Interviewer: The target is an MI domain-containing protein from rosids, possibly a single domain of it: MAKGFSRVDQDAFKGGSDRIGGDLPRYKKDTVTIIQEYFLSDDILELIRSLENLGSLEYNSVFLKKLITLAMDRKNKEKEMASVLLSALHMEMFSTEDFINGFIMLLEST

The starting binder is a nanobody: QLQLVESGGGLVQPGGSLRLSCEASGFTFGALYMGWYRQAPGKQRELVAYITLVDTTNYADSVKGRFTISRDNAKNTVYLQMNSLRPEDTAIYYCAKLKGGYPIPIPSYWGKGTPVTVSS

Structure prediction before any mutation:
Amino acid sequence: MAKGFSRVDQDAFKGGSDRIGGDLPRYKKDTVTIIQEYFLSDDILELIRSLENLGSLEYNSVFLKKLITLAMDRKNKEKEMASVLLSALHMEMFSTEDFINGFIMLLEST
Amino acid sequence: QLQLVESGGGLVQPGGSLRLSCEASGFTFGALYMGWYRQAPGKQRELVAYITLVDTTNYADSVKGRFTISRDNAKNTVYLQMNSLRPEDTAIYYCAKLKGGYPIPIPSYWGKGTPVTVSS
């Protein structure tokens, strides 16, 4: 959980935050490609590598909304793959707040 | 069962070296993001170094140039090579599994720690 971090720890550590940012239209395009490749490959680790390389952390909730939206149009196999991926992202990268915000965005768009 | 087992701590003279090891097991996707923290008496636990799943490494300013984080994925083990040790490096050193989707990865699981004492 993030509650264990103090601001002093974050201020003393250089280089960790310069991966934030990017434009939203490009992020949405890249996200579609990453998710489509995942549905073909079933490779969670490669998807996580792709997200790390994007470095657009402010858009985690956008990724979650897109994943669910794309999975809704797919067959049961890809829906199950999306469910496994959501669990992996919660374990490895995304906060509970990212999930809540992603679900809110999804509900607002339907 | 999730487990992080640190080893390699001990007593060393100023200017000396130690190599800490942390073996990870039980994590569903492996030890993708790992870090070393330390906590000196009366101080807050601070991040010392971390390594990402693509082997990008980052260090606190106070240890940069003296400490090196690395890993061996075949052994599910992460290392901290500590050179040119100083008395102010005295602390309990903790291995941590991190979550990577933050500007600086944050801890999600802690090891029990291994003590390091730097003194004459």

Where does it sit?

Designer: Against a mostly helical surface. Numbering each chain sequentially, without an antibody scheme, CDR1 covers target Ile44, Leu45, Ile48 and Met91, CDR2 reaches target Arg49, Glu52 and Phe13, and CDR3 follows target His90 through Ser95. All structures and binding effects here are a prediction model's presumably reasonable guesses, not measurements.

Interviewer: Each step mutates the best binder so far, the template. What do Leu32Asn and Ile106Tyr do?

Designer: Predicted affinity falls sharply. Binder Leu32 rests against target Leu45, Ile48 and Glu92, while position 106 only grazes target Phe5. The variant has no reliable pose, but polar asparagine probably suits that largely hydrophobic patch poorly.

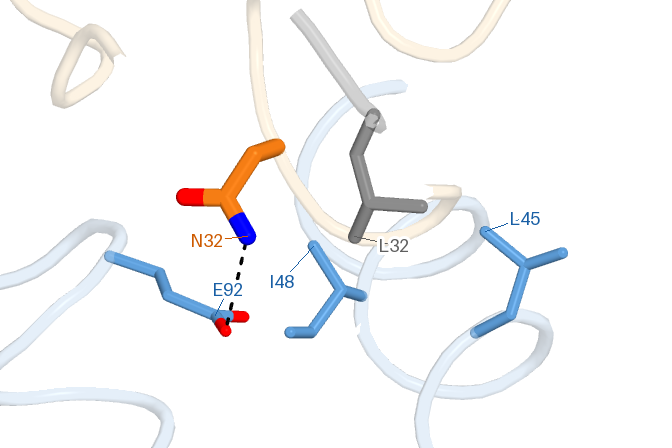
Leu32Asn, with the old side chain gray, the new one orange, and target Leu45, Ile48 and Glu92 blue. Throughout, dashed lines are the polar contacts of just the one model drawn; some don't hold up in repeat predictions, and the text doesn't count them.

Interviewer: What about Lys97Tyr, Gly101Trp and Ile106Asn?

Designer: They underperform badly in silico, and the binder's placement becomes uncertain. Tyrosine cannot keep binder Lys97's salt bridge to target Glu92, and tryptophan may crowd the spot where the glycine backbone hydrogen-bonds to target Asn60.

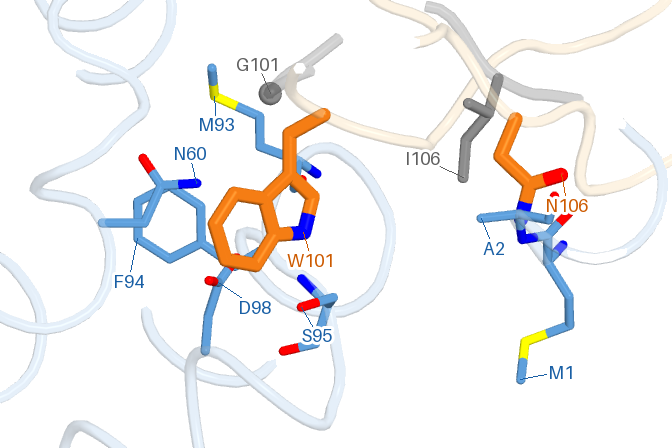
Gly101Trp and Ile106Asn, overlaid on the template's pose, near target Met1, Asn60 and Met93.

Interviewer: And Leu53Glu with Lys99Ser?

Designer: That pair comes out far behind in the prediction, without a dependable pose. Binder Leu53 lies against target Ile48, Arg49 and Glu52, where burying a carboxylate could be costly. Serine is probably too short for the lysine's hydrogen bonds to the backbone of target His90 and Phe94.

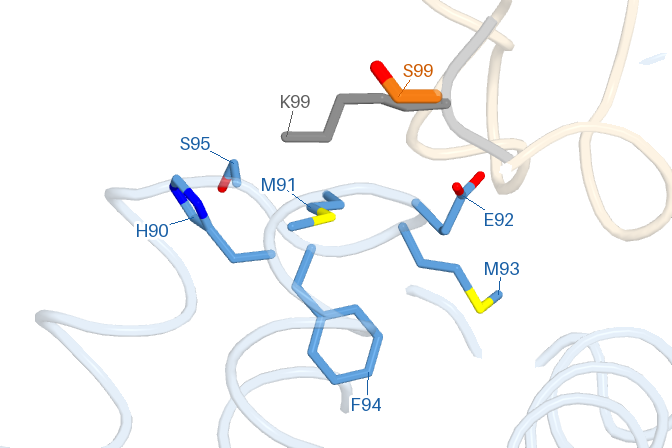
Lys99Ser, overlaid on the template's pose, beside target His90 through Ser95.

Interviewer: How do Tyr33Ala and Thr52Ser fare?

Designer: Predicted affinity decreases. Binder Tyr33 leans on and hydrogen-bonds to target Glu52, which binder Thr52 only brushes. Shrinking both may leave that area underfilled, though the new arrangement is unresolved.

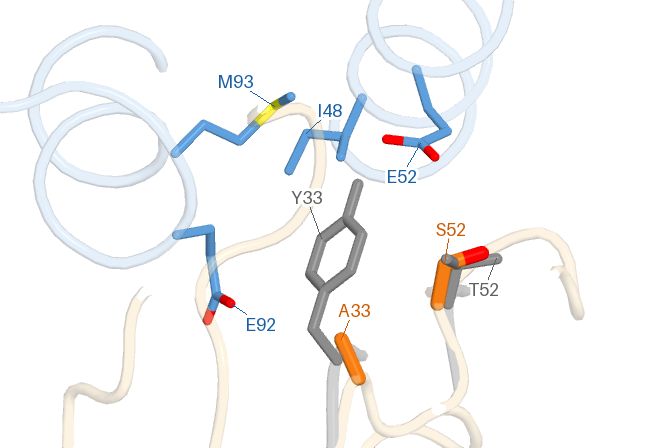
Tyr33Ala and Thr52Ser, overlaid on the template's pose, near target Ile48, Glu52 and Met93.

Interviewer: What happens with Tyr50Leu and Tyr102Ile?

Designer: They are expected to reduce affinity. The two tyrosines contact target Phe13 and Ser95, respectively. Both rings give way to smaller aliphatic groups, but without a trustworthy pose, neither mutation can be singled out.

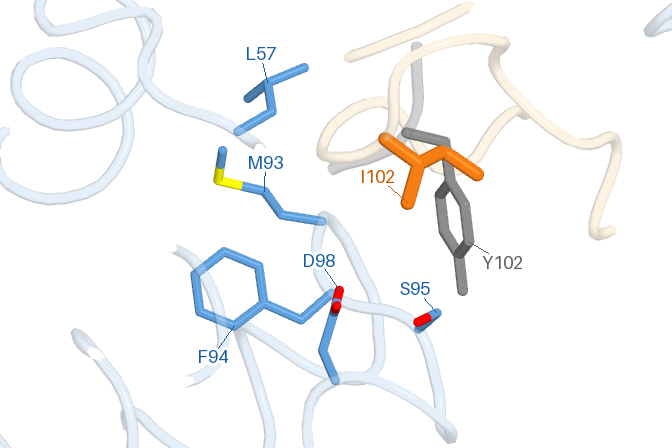
Tyr102Ile near target Leu57, Phe94 and Ser95.

Interviewer: Consider Phe29Tyr, Tyr50Ile and Pro103Tyr.

Designer: Predicted affinity rises, and this becomes the template. In a shifted pose, binder Tyr29 keeps target Ile44, Ala88, Met91 and Glu92 and adds Leu45, while the isoleucine still meets target Phe13. Where proline simply touches target Leu57, binder Tyr103 also reaches target Ile20 and hydrogen-bonds to Glu58 and the Leu57 backbone. Binder Gly101 and Tyr102 gain hydrogen bonds to the backbone of target Met93 and Ser95. Tyrosine's combination of ring and hydroxyl plausibly helps, but the mutations share the credit.

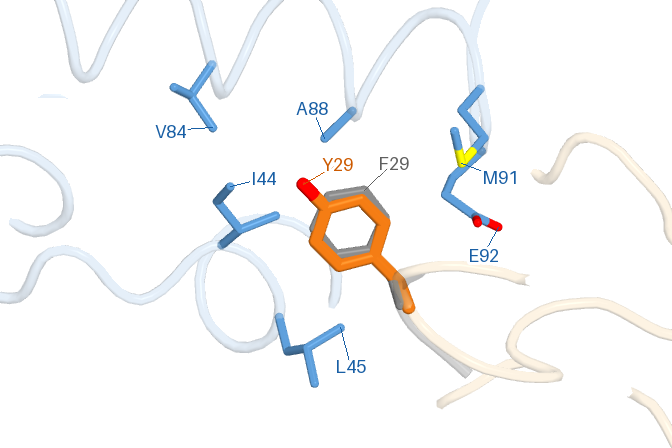
Phe29Tyr among target Ile44, Leu45, Ala88, Met91 and Glu92.

Interviewer: What do Tyr33Leu and Ile50Tyr do from there?

Designer: They outperform the template in silico, and both carry forward. Binder Leu33 has no stable contact, so the old hydrogen bond to target Glu52 appears dispensable. Binder Tyr50 offers target Phe13 an aromatic partner again. The pose shifts, giving up contacts with target Leu45 but letting the backbones of binder Leu53 and Val54 hydrogen-bond to target Glu52.

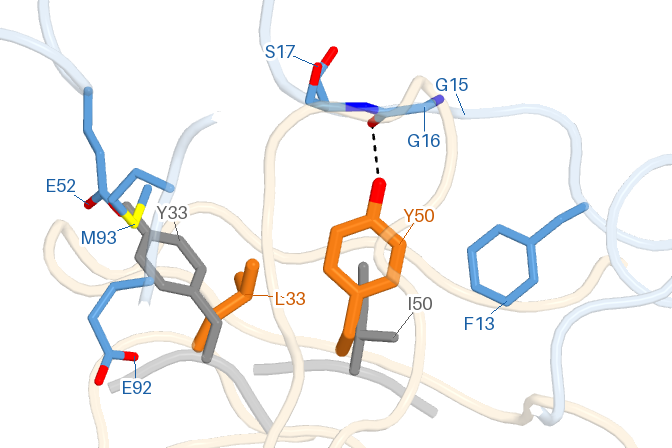
Ile50Tyr and Tyr33Leu near target Phe13, Glu52 and Met93.

Interviewer: And Tyr29Phe with Tyr103Pro?

Designer: Predicted affinity falls steeply, leaving no convincing pose. Position 29 loses its hydroxyl near target Ala88 and Met91. In this template, binder Tyr103 only skims target Gly16, Ser17 and Leu57, so contacts hardly explain so large a loss.

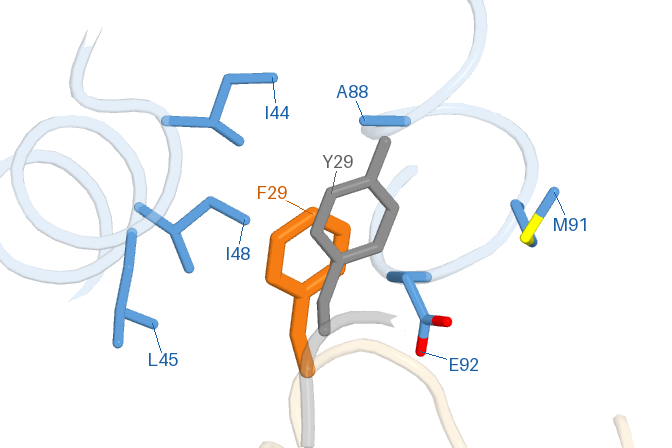
Tyr29Phe beside target Ile44, Ile48, Ala88 and Met91.

Interviewer: Suppose Tyr103Pro comes with Ile106Pro.

Designer: The variant comes out far behind in the prediction. Binder Pro103 meets target Glu97 and binder Pro106 retains target Phe5, but the pose moves, and binder Leu47, Asn58 and Ala60 lose target Phe13. Proline restricts the backbone and may reshape CDR3 unfavorably.

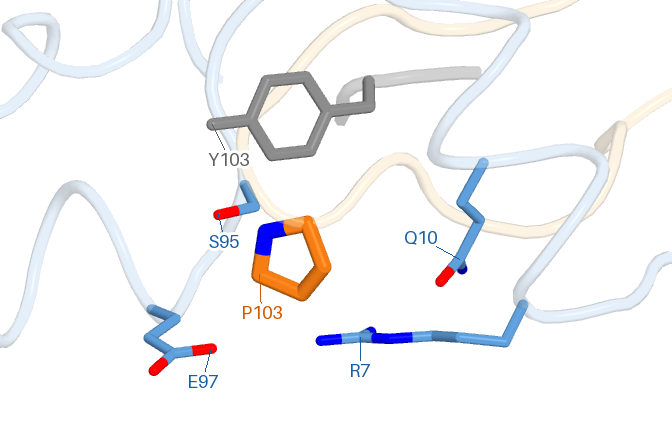
Tyr103Pro, with the template overlaid on the new pose, near target Arg7, Gln10, Ser95 and Glu97.

Interviewer: How about Asn58Asp and Gly100Phe?

Designer: Predicted affinity decreases greatly. The phenylalanine reaches target Arg7, Glu52, Leu57 and Met93, and its backbone hydrogen bond switches from target Glu92 to Met93. The aspartate hydrogen-bonds to target Ser6. However, binder positions 47, 50 and 58 all leave target Phe13 for Phe5, a displacement that may outweigh the new contacts.

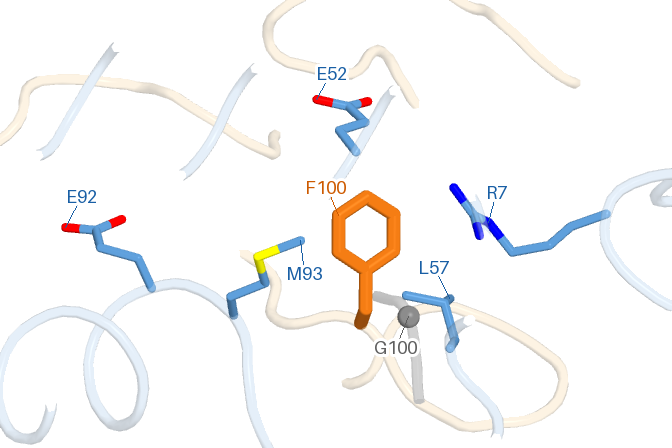
Gly100Phe among target Arg7, Glu52, Leu57, Glu92 and Met93.

Interviewer: What follows from Gly101Ile and Ile104Leu?

Designer: They are expected to reduce affinity severely, and no clear pose emerges. Binder Gly101 pairs backbone to backbone with target Met93, a close approach that a branched side chain could obstruct. Leucine may also fit differently against target Gln10 and Phe13.

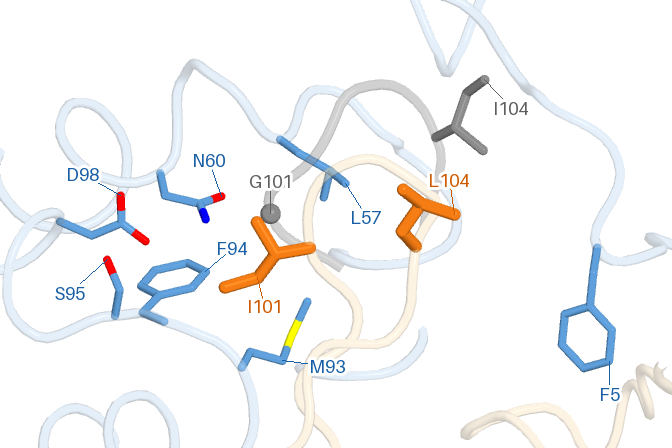
Gly101Ile and Ile104Leu near target Phe5, Asn60 and Met93.

Interviewer: And Lys99Asn with Gly100His?

Designer: These underperform heavily in silico, with the pose uncertain. Asparagine probably lacks the reach to the backbone of target His90 and Phe94, while histidine may disturb the glycine's backbone bond to target Glu92.

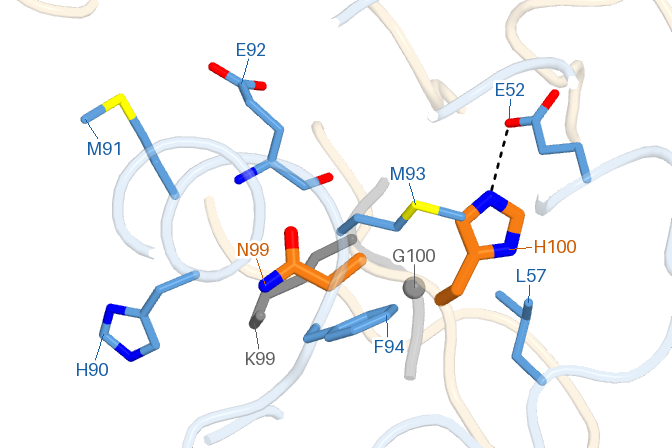
Gly100His and Lys99Asn beside target His90, Glu92 and Phe94.

Interviewer: What about Lys99Leu and Ile104Val?

Designer: Predicted affinity falls a long way, and the binder cannot be placed reliably. Leucine has no amino group to donate the lysine's hydrogen bonds, and valine offers target Gln10 and Phe13 less surface. Either could matter.

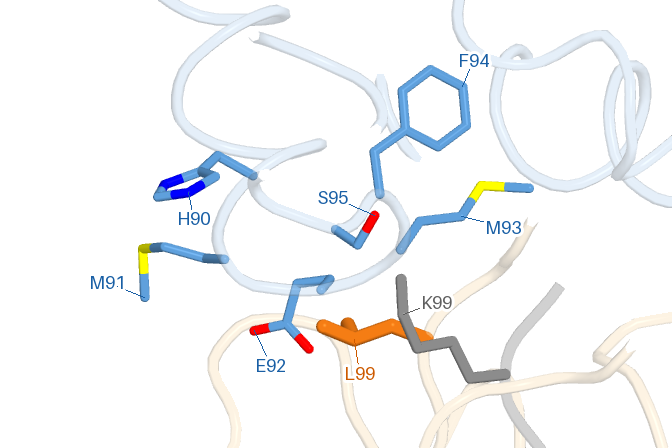
Lys99Leu alongside target His90 through Ser95.

Interviewer: How do Tyr59Leu and Tyr103Leu compare?

Designer: Predicted affinity is essentially unchanged, so the template stays. Binder position 59 grazes target Phe13 either way. Binder Leu103 picks up target Asp18, while binder Val54 loses its bond to target Glu52. Neither ring seems essential here.

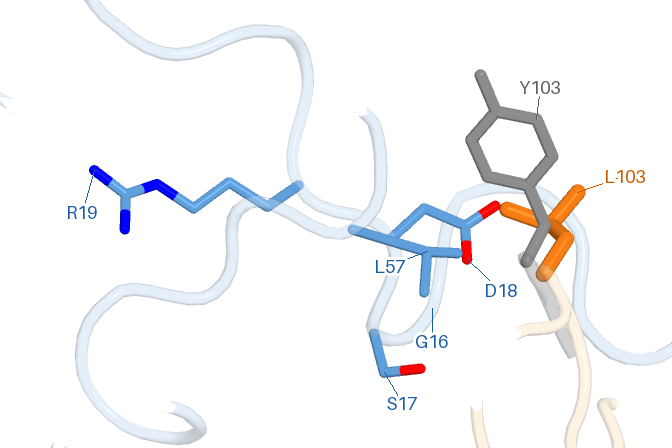
Tyr103Leu near target Gly16, Ser17, Asp18 and Leu57.

Interviewer: Take Leu32Tyr, Ile104Leu and Pro107Asn.

Designer: They come out far behind in the prediction, with no settled pose. Tyrosine may be too bulky for binder Leu32's place against target Ile48 and Glu92. The other mutations alter a contact with target Phe13 and remove a proline skirting the target's N-terminus, so the cause is ambiguous.

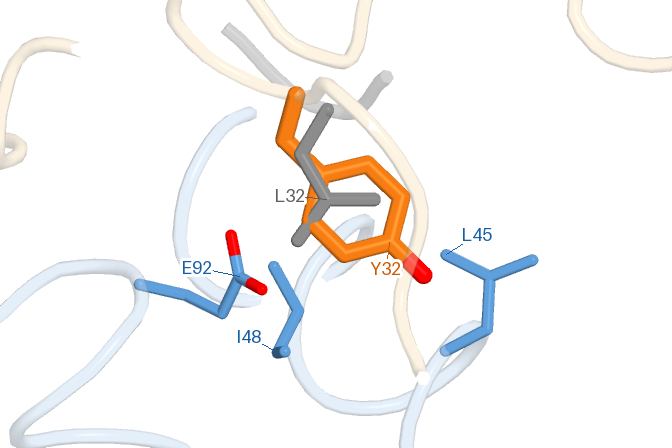
Leu32Tyr beside target Leu45, Ile48 and Glu92.

Interviewer: And Tyr50Asn, Tyr103Phe and Pro105Asn?

Designer: Predicted affinity decreases sharply, and the geometry is doubtful. Small, polar asparagine at binder position 50 is probably a poor partner for target Phe13. The other positions scarcely touch the target, though replacing proline could loosen CDR3.

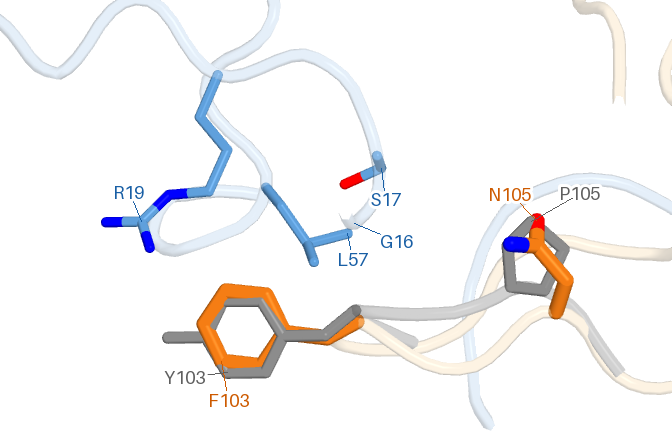
Tyr103Phe and Pro105Asn, overlaid on the template's pose, near target Gly16, Ser17, Arg19 and Leu57.

Interviewer: What do Leu32Ile and Leu53Val do?

Designer: They are expected to enhance affinity, and both enter the template. Binder Ile32 keeps target Ile48 and Glu92. Binder Val53 retains target Ile48 and Arg49 and, along with binder Thr52, now nestles against target Glu52, while the backbone bonds from positions 53 and 54 disappear. Side chains that branch near the backbone may fit this helix more snugly.

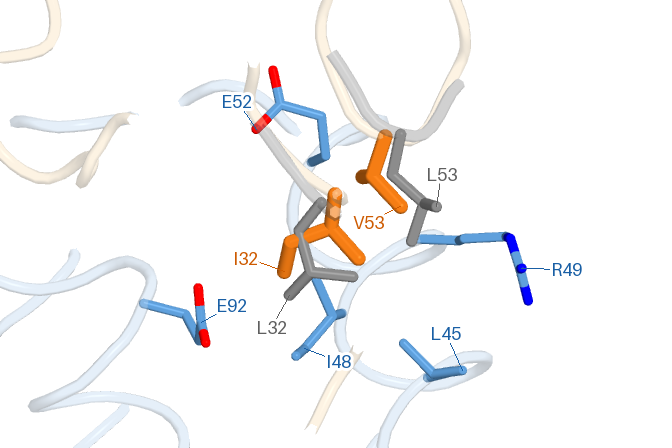
Leu53Val and Leu32Ile, with the preceding template overlaid on the new pose, near target Ile48, Arg49, Glu52 and Glu92.

Interviewer: How about Val53Asp, Tyr59Met and Lys97Thr?

Designer: They underperform greatly in silico, yielding no credible pose. Aspartate puts a negative charge near target Glu52, and threonine cannot form the salt bridge to target Glu92. Both are plausible costs, whereas binder Tyr59 has no stable contact to lose.

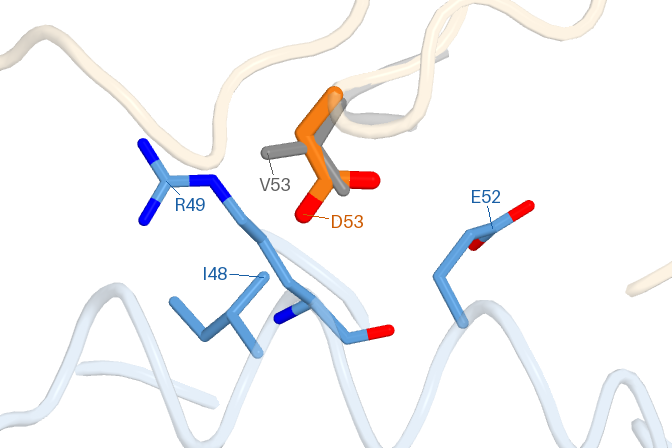
Val53Asp, overlaid on the template's pose, beside target Ile48, Arg49 and Glu52.

Interviewer: And Tyr29Phe, Val53Leu and Tyr103Pro?

Designer: Predicted affinity falls steeply. Binder Phe29 keeps the tyrosine's neighbors, but the leucine loses target Ile48 and the proline only brushes target Gln10. As the pose shifts, binder Lys99 loses target Phe94, binder Tyr102 loses its packing with target Ser95, and binder Gly100 switches from target Glu92 to Met93. Every step restoring this proline fares poorly, though none isolates it.

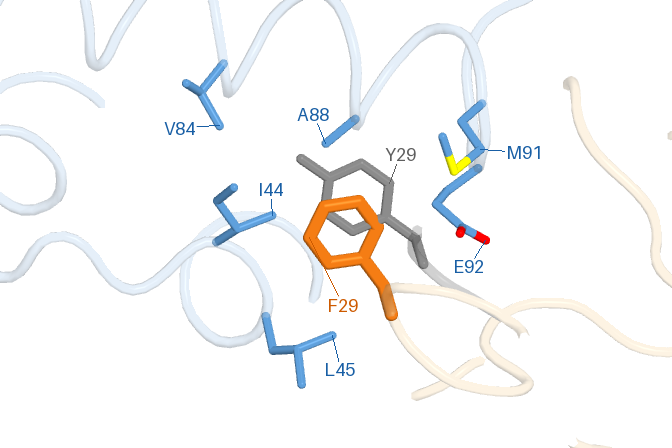
Tyr29Phe among target Ile44, Leu45, Val84, Ala88 and Met91.

Interviewer: Which design ranks highest overall?

Designer: The one carrying Phe29Tyr, Leu32Ile, Tyr33Leu, Leu53Val and Pro103Tyr, which comes out far ahead of the start in the prediction and has a confidently modelled interface: QLQLVESGGGLVQPGGSLRLSCEASGFTYGAILMGWYRQAPGKQRELVAYITVVDTTNYADSVKGRFTISRDNAKNTVYLQMNSLRPEDTAIYYCAKLKGGYYIPIPSYWGKGTPVTVSS

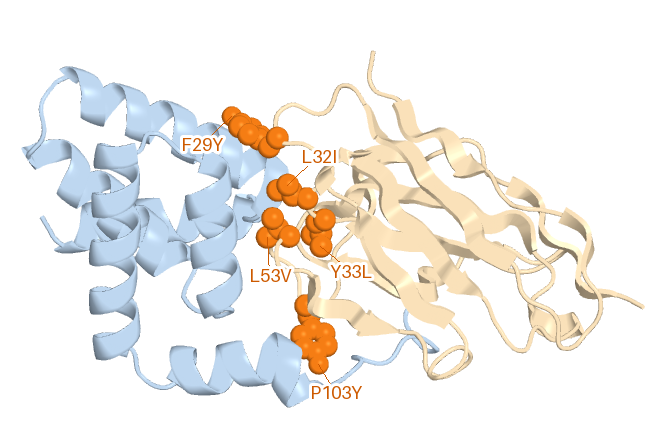
The final complex, with the target pale blue, the binder pale orange, and side chains differing from the start as orange spheres.

Interviewer: So what does this target want from a binder?

Designer: The predictions favor hydrophobic coverage of its helices: binder Tyr29 against target Ile44, Ala88 and Met91, compact binder Ile32 and Val53 around target Ile48, and binder Tyr50 against target Phe13. In CDR3, they favor Lys97 for the salt bridge to target Glu92, a long hydrogen-bond donor in binder Lys99, and glycines at 100 and 101 pairing with the target backbone, followed by Tyr102 on target Ser95. Binder position 103 accepts tyrosine or, apparently, leucine.

Because the mutations come in groups, these individual preferences remain inferences. With that caution, the predictions argue against polar or bulky residues at binder position 32, asparagine at 50, acids at 53, proline at 103, replacing either lysine, and adding bulk at either glycine.